Client: The target is a eukaryotic thioredoxin-like protein, or possibly one domain of it.

Target sequence: MSYMLSHLENGYQVDQAILSEEDRVVVIRFGHDWDPMCMKMDEVLYNIAEKVKNFAVIYLVDITKVPDFNKMYELYDPCTVMFFFRNKHIMIDLGTGNNNKINWTLEDKQEMIDIIETVYRGARKGREVFSYTGSTGGGLSTRMQDNEFWKSIH

Starting minibinder: MRRRLSDEEQDEITREQLEEIRGDEEIFQAFVREARESLRKAEAAGDDYGREQARNARAALELAEE

This is the structural model for those sequences.
Amino acid sequence: MSYMLSHLENGYQVDQAILSEEDRVVVIRFGHDWDPMCMKMDEVLYNIAEKVKNFAVIYLVDITKVPDFNKMYELYDPCTVMFFFRNKHIMIDLGTGNNNKINWTLEDKQEMIDIIETVYRGARKGREVFSYTGSTGGGLSTRMQDNEFWKSIH
Amino acid sequence: MRRRLSDEEQDEITREQLEEIRGDEEIFQAFVREARESLRKAEAAGDDYGREQARNARAALELAEE
Repeated sequence: MSYMLSHLENGYQVDQAILSEEDRVVVIRFGHDWDPMCMKMDEVLYNIAEKVKNFAVIYLVDITKVPDFNKMYELYDPCTVMFFFRNKHIMIDLGTGNNNKINWTLEDKQEMIDIIETVYRGARKGREVFSYTGSTGGGLSTRMQDNEFWKSIH
Repeated sequence: MRRRLSDEEQDEITREQLEEIRGDEEIFQAFVREARESLRKAEAAGDDYGREQARNARAALELAEE
């Protein structure tokens, strides 16, 4: 389903996509359309895109064509999903020890919607950091970067 | 929770995707073009990450030719 989603073709387009959304979460899948893990993730993303359109926008980025972010975000996995809101990288504690990104295939469409919605609601309320504990039955929450942490990453 | 897919599992996923896109020449050729570019760059890199990328890109191209 990768071919049905919007692609960003260079680092400038990535920066502009992240900057251009004032009221929606920018969801970016970094990887390759030909990679099997990306294929599985993109199917989930495609199937939910309409459901989340009021509070999120989804883009795909090929990390060979657009290598600009690879070192900064440690994009060394086959598939990586990251969230941005109002030009800030949003960190999410998903119980994996890596709060910067989703680097596994999340096959549950409703869980992906819940994560994006949690990011959106938390990001709109400010800089607090929240945790999401998905399939463990914990509450949904999102952590926001504070200004100092955000400056140190970007 | 991150599980590595076996080569066989990855190839089956790729075959299924190729079956969906083979009927659209523009989409199929874009898939092939991106995999070729990735393979070329991965082989030039010469590190462990580049070797893994090259395996996956090469497998995608070989399956596209089936």

Consultant: All the structures and binding outcomes here are computed predictions, and none is measured by experiment.

Client: What does S38->V do to the starting binder?

Consultant: It is predicted to weaken binding greatly. S38, in the binder's second helix, lies against the target's W34 and hydrogen-bonds to it. With valine, the binder cannot be placed reliably. The lost hydroxyl or the added branch may be responsible. The starting design stays as the template, the best so far, on which edits are made.

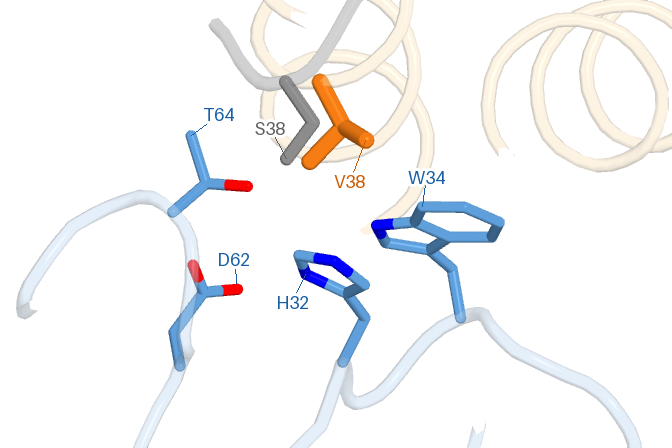
S38->V beside target H32, W34, D62 and T64, with the old side chain gray, the new one orange and target residues blue. The close-ups each come from a single predicted structure, whose polar contacts are dashed; only those that persist from model to model count as bonds in the text.

Client: What about M1->R/E34->K?

Consultant: This pair is predicted to strengthen binding, and it becomes the template. The binder's E34 sits near another negative charge, target D62, whereas K34 forms a salt bridge with target D33. Binder M1 only grazes target W104, and R1 finds no lasting partner. Hydrogen bonds also appear from binder Q17 to the target's M1 backbone and from binder S38 to target T64. Replacing repulsion with attraction is a plausible cause, though the edits are not separated.

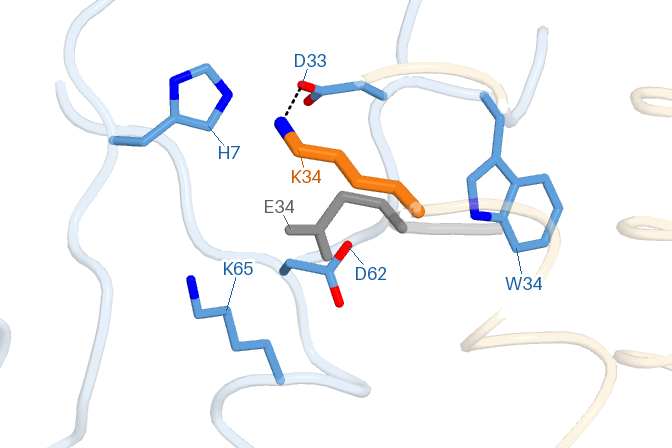
E34->K with target H7, D33, W34, D62 and K65.

Client: And R2->L/Q10->W?

Consultant: Predicted binding weakens sharply, leaving no trustworthy complex. In the template, the binder's R2 hydrogen-bonds to target N103 and leans on W104, while Q10, in the first helix, rests on target P36. Leucine's side chain cannot make those bonds, and tryptophan may be too bulky, so either could be at fault.

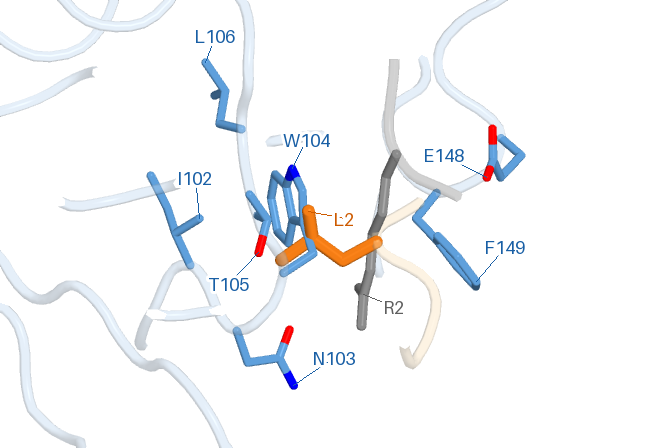
R2->L laid onto the earlier pose, near target N103, W104 and T105.

Client: How does R3->K fare?

Consultant: Predicted binding is essentially unchanged, so the template keeps R3. Neither side chain holds on to the target from this loop position, and the positive charge is preserved.

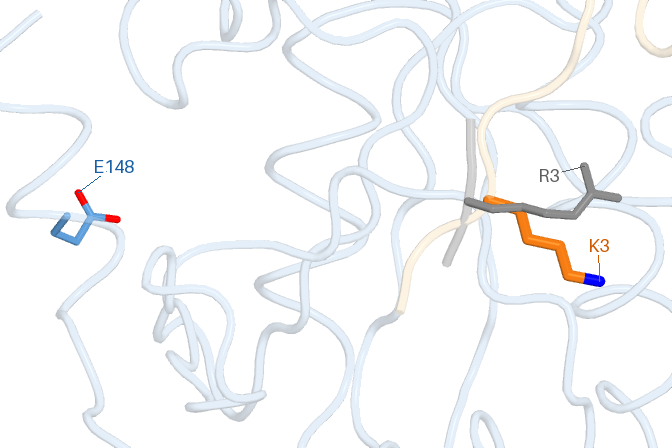
R3->K with target E148.

Client: What happens with R3->A/I13->H?

Consultant: Binding is predicted to be much weaker, and the binder's placement becomes uncertain. Its R3 has no regular partner, but its I13 nestles against target P36, M39 and K40. A polar ring probably suits that largely nonpolar patch poorly, although the alanine could contribute too.

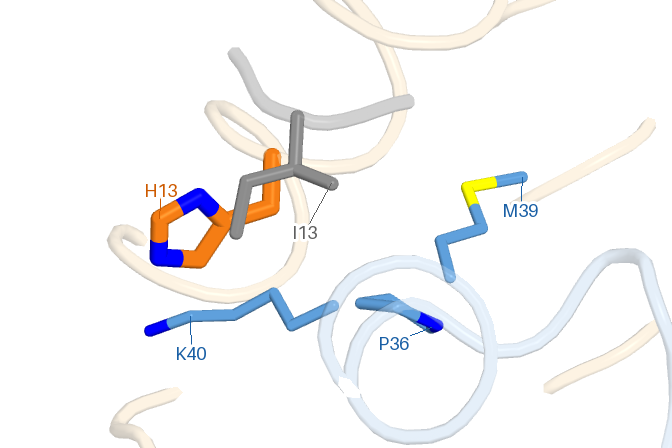
I13->H with target P36, M39 and K40.

Client: And R1->M/E20->L?

Consultant: Together they are predicted to weaken binding substantially. The restored methionine brushes target W104, which R1 does not. The binder's E20 skims target M1 and Y3, and L20 keeps no stable contact. These small differences do not explain so large a loss.

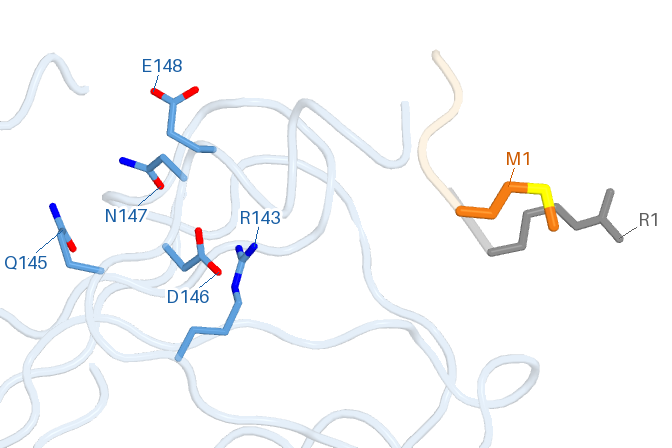
R1->M with target R143, Q145, D146, N147 and E148.

Client: What comes of E37->Y/A57->V?

Consultant: The prediction is far weaker binding, with no dependable arrangement of the chains. Binder E37 only grazes target T64, while A57, in the third helix, sits against target W34. Valine may crowd that ring, but the tyrosine cannot be ruled out.

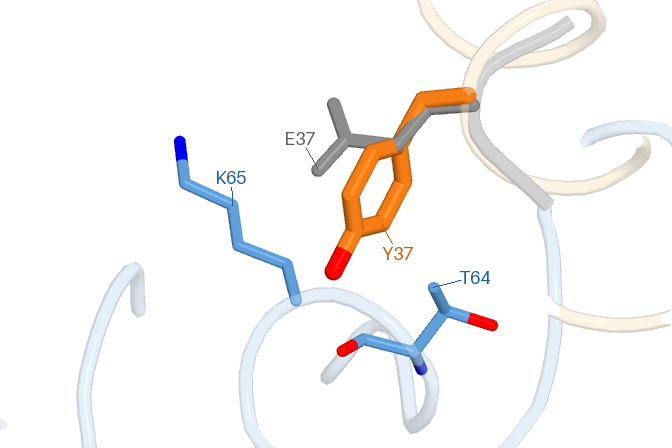
E37->Y laid onto the earlier pose, beside target T64 and K65.

Client: How about I21->K/S38->V?

Consultant: They are predicted to weaken binding severely, and no reliable complex forms. Binder I21 provides nonpolar contact with target Y3, where lysine would bring a charge. The template's S38 hydrogen-bonds to target H32, W34 and T64, which valine's side chain cannot do. S38->V alone is very damaging in the starting design, so this says little about K21.

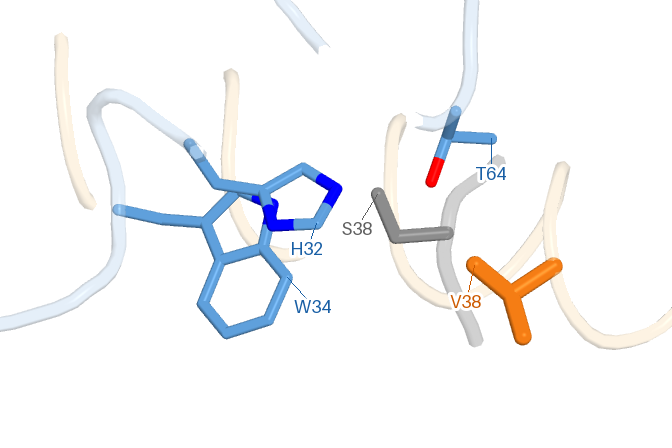
S38->V laid onto the earlier pose, among target H32, W34 and T64.

Client: What does R2->S/K34->E give?

Consultant: It is predicted to weaken binding. The binder's S2 gives up arginine's contacts with target N103 and W104, and E34 trades the salt bridge to target D33 for repulsion near D62. Binder S38 loses its bond to target T64 and binder A60 leaves target W34, although binder Q53 gains a hydrogen bond to target H32. This fits a preference for positive charge at 34 without isolating it.

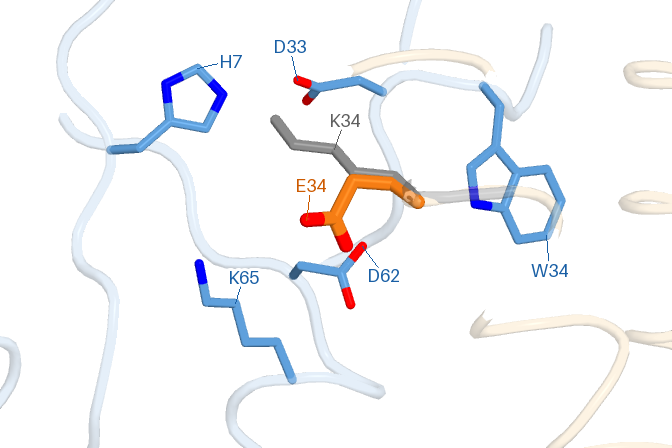
K34->E with target H7, D33, W34, D62 and K65.

Client: And I13->L/F31->S?

Consultant: Predicted binding weakens by a wide margin, with no convincing placement. Binder F31 covers target W34 and M39, and serine is probably too small and polar to replace it. Leucine stays hydrophobic but changes the shape that I13 presents to target P36, M39 and K40, so it may share the blame.

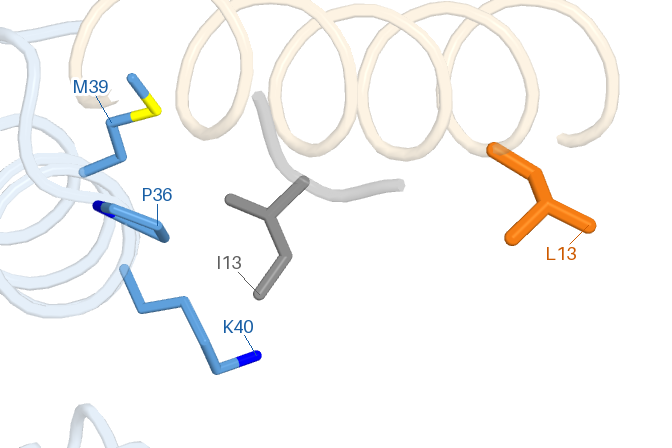
I13->L laid onto the earlier pose, against target P36, M39 and K40.

Client: What is the outcome for Q17->M/A57->M?

Consultant: A large weakening of binding is predicted, and the complex is left in doubt. Binder Q17 lies along target M39 and hydrogen-bonds to the target's M1 backbone, a bond methionine is ill suited to make. The other methionine puts a long side chain where a methyl group meets target W34. Either could matter.

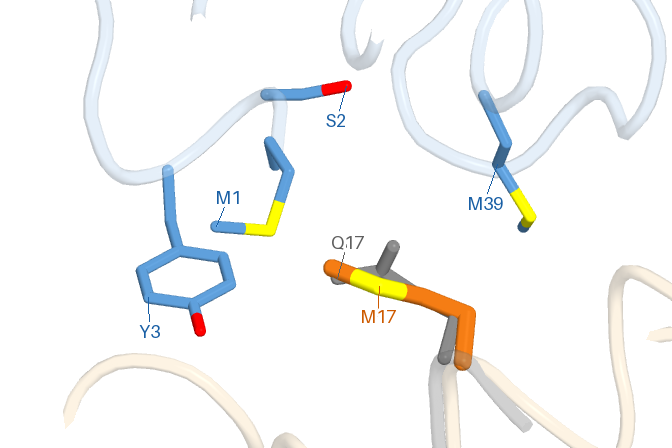
Q17->M laid onto the earlier pose, with target M1, S2, Y3 and M39.

Client: And N56->R/A57->F?

Consultant: These are predicted to weaken binding greatly, with no settled position for the binder. Both original residues touch target W34, and both replacements are much larger. Valine, methionine and phenylalanine at binder position 57 all accompany large losses, suggesting little room there, though each comes with another edit.

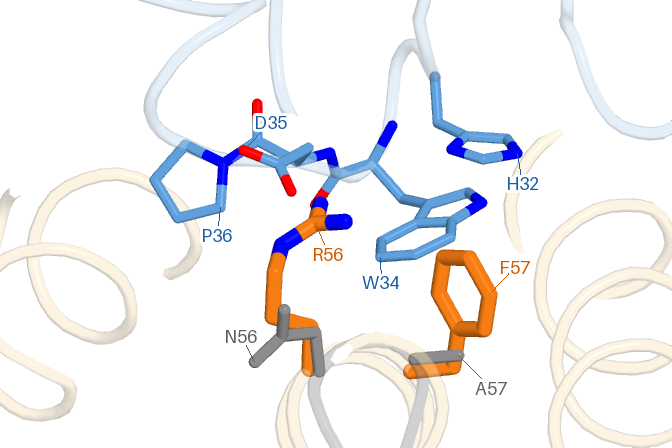
N56->R/A57->F laid onto the earlier pose, around target H32, W34, D35 and P36.

Client: What does E20->R do alone?

Consultant: It is predicted to weaken binding. In place of glutamate's slight contact with target M1 and Y3, arginine makes a salt bridge to target E43, and binder Q53 gains a hydrogen bond to target H32. However, binder S38 loses target T64 and binder A60 loses target W34. The new bonds may not make up for a looser central fit.

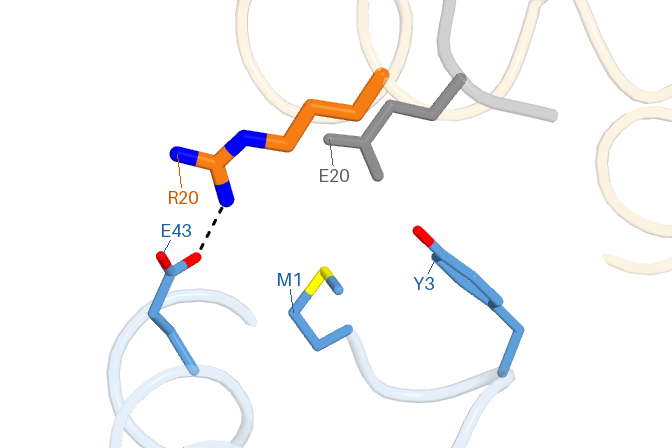
E20->R with target M1, Y3 and E43.

Client: How does Y49->E turn out?

Consultant: Binding is predicted to weaken drastically, and the binder cannot be positioned with confidence. Its Y49, in the third helix, rests against target Y76. A charged carboxylate is probably a poor substitute for that aromatic surface.

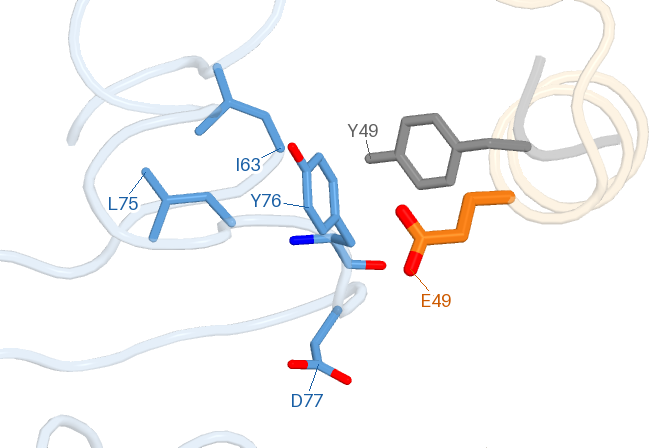
Y49->E laid onto the earlier pose, near target I63, L75, Y76 and D77.

Client: And Q17->E?

Consultant: Weaker binding is predicted. Glutamate keeps both the hydrogen bond to the target's M1 backbone and the contact with its M39, so the contacts do not explain the loss. Partly burying a charge may be the cost.

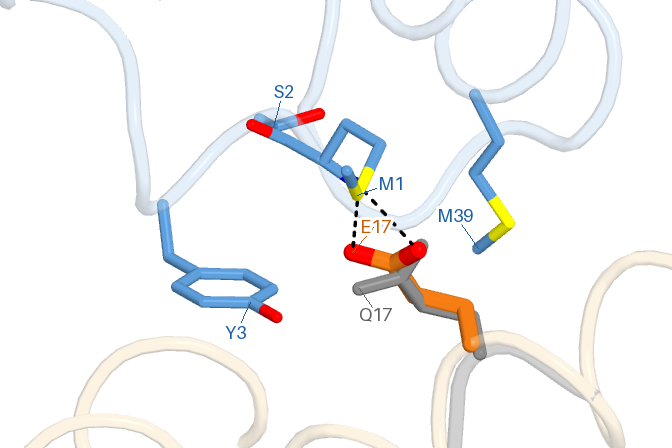
Q17->E with target M1, S2, Y3 and M39.

Client: What about Y49->I?

Consultant: It is predicted to weaken binding, though less than glutamate does. Isoleucine still meets target Y76 and adds N70 and K71, but the binder shifts. Its Q10 and I13 move from target P36 to M37, its L5 leaves M37, and its R2 forms a salt bridge with target E111. The tyrosine ring may help hold the original alignment.

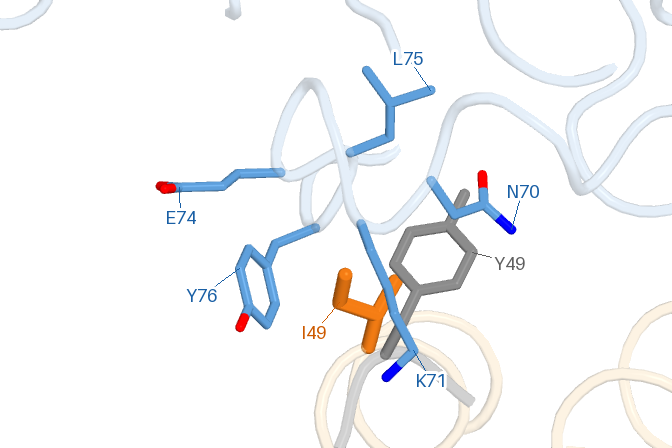
Y49->I with the old binder laid onto the new pose, beside target N70, K71, L75 and Y76.

Client: And Q53->L?

Consultant: This edit is predicted to strengthen binding, and it joins the template. The binder's Q53 only skims target H32, W34 and I63, whereas leucine settles against H32 and W34. A nonpolar side chain appears to suit those rings better than an amide that bonds to H32 in only some designs.

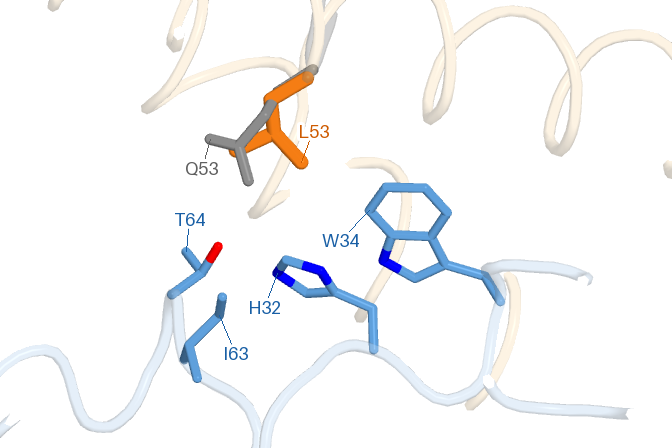
Q53->L with target H32, W34, I63 and T64.

Client: What does Q10->S change?

Consultant: Binding is predicted to stay about level, and the template keeps Q10. Serine still touches target P36, while binder L5 picks up target P36 and K40, perhaps compensating for the shorter side chain.

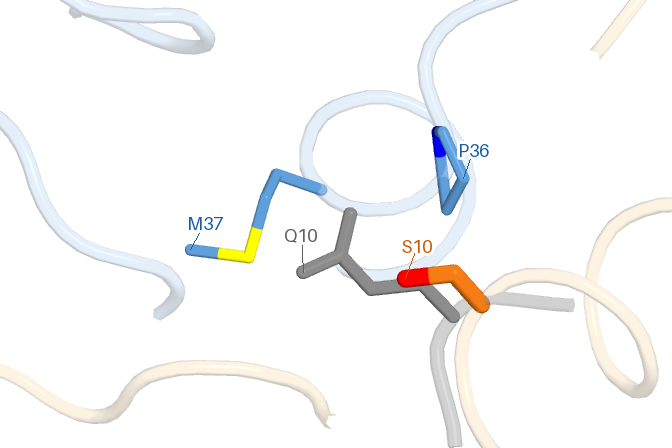
Q10->S with target P36 and M37.

Client: And I13->V?

Consultant: No appreciable change in binding is predicted, so I13 stays. Valine keeps the contacts with target P36, M39 and K40, suggesting that a slightly smaller branched hydrophobe is enough.

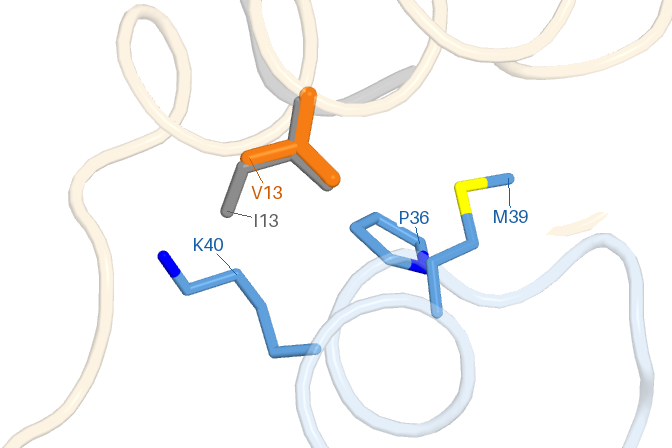
I13->V with target P36, M39 and K40.

Client: Which design is best overall?

Consultant: It is the one carrying M1->R/E34->K/Q53->L, predicted to bind far more strongly than the start, with a confidently modelled interface.

Final sequence: RRRRLSDEEQDEITREQLEEIRGDEEIFQAFVRKARESLRKAEAAGDDYGRELARNARAALELAEE

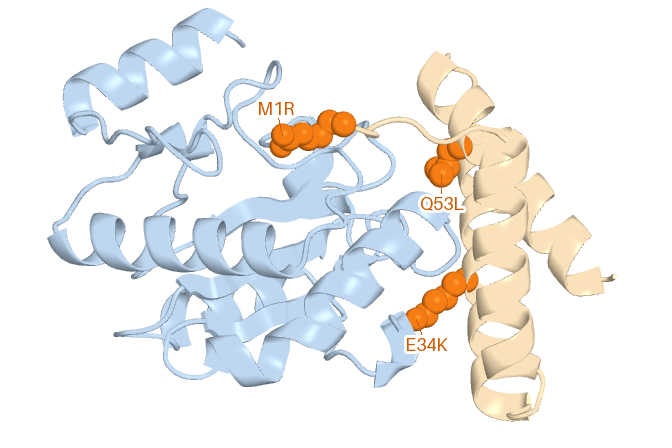
The final complex, with the target pale blue, the binder pale orange and side chains that differ from the start as orange spheres.

Client: What does this target want from a binder?

Consultant: The predictions favor a close fit around the target's W34, supplied by binder F31, A35, S38, L53, N56, A57 and A60. They favor a small hydrogen-bonding side chain at 38, a nonpolar one at 53 and, less certainly, alanine at 57 and a large aromatic at 31. Positive charge at 34 appears to suit the target's acidic D33 and D62.

Along the first helix, the target's P36, M39 and K40 accept isoleucine or valine at binder position 13, while position 10 tolerates glutamine or serine. Neutral glutamine is preferred to glutamate at 17. At the edges, binder I21 and I27 cover target Y3, and tyrosine at 49 is the favored partner for target Y76.

The predictions argue against valine at 38, negative charge at 17 or 49, arginine at 20 and, with less certainty, negative charge at 34 or extra bulk at 57. An added salt bridge may not help if it disturbs the fit around the target's W34.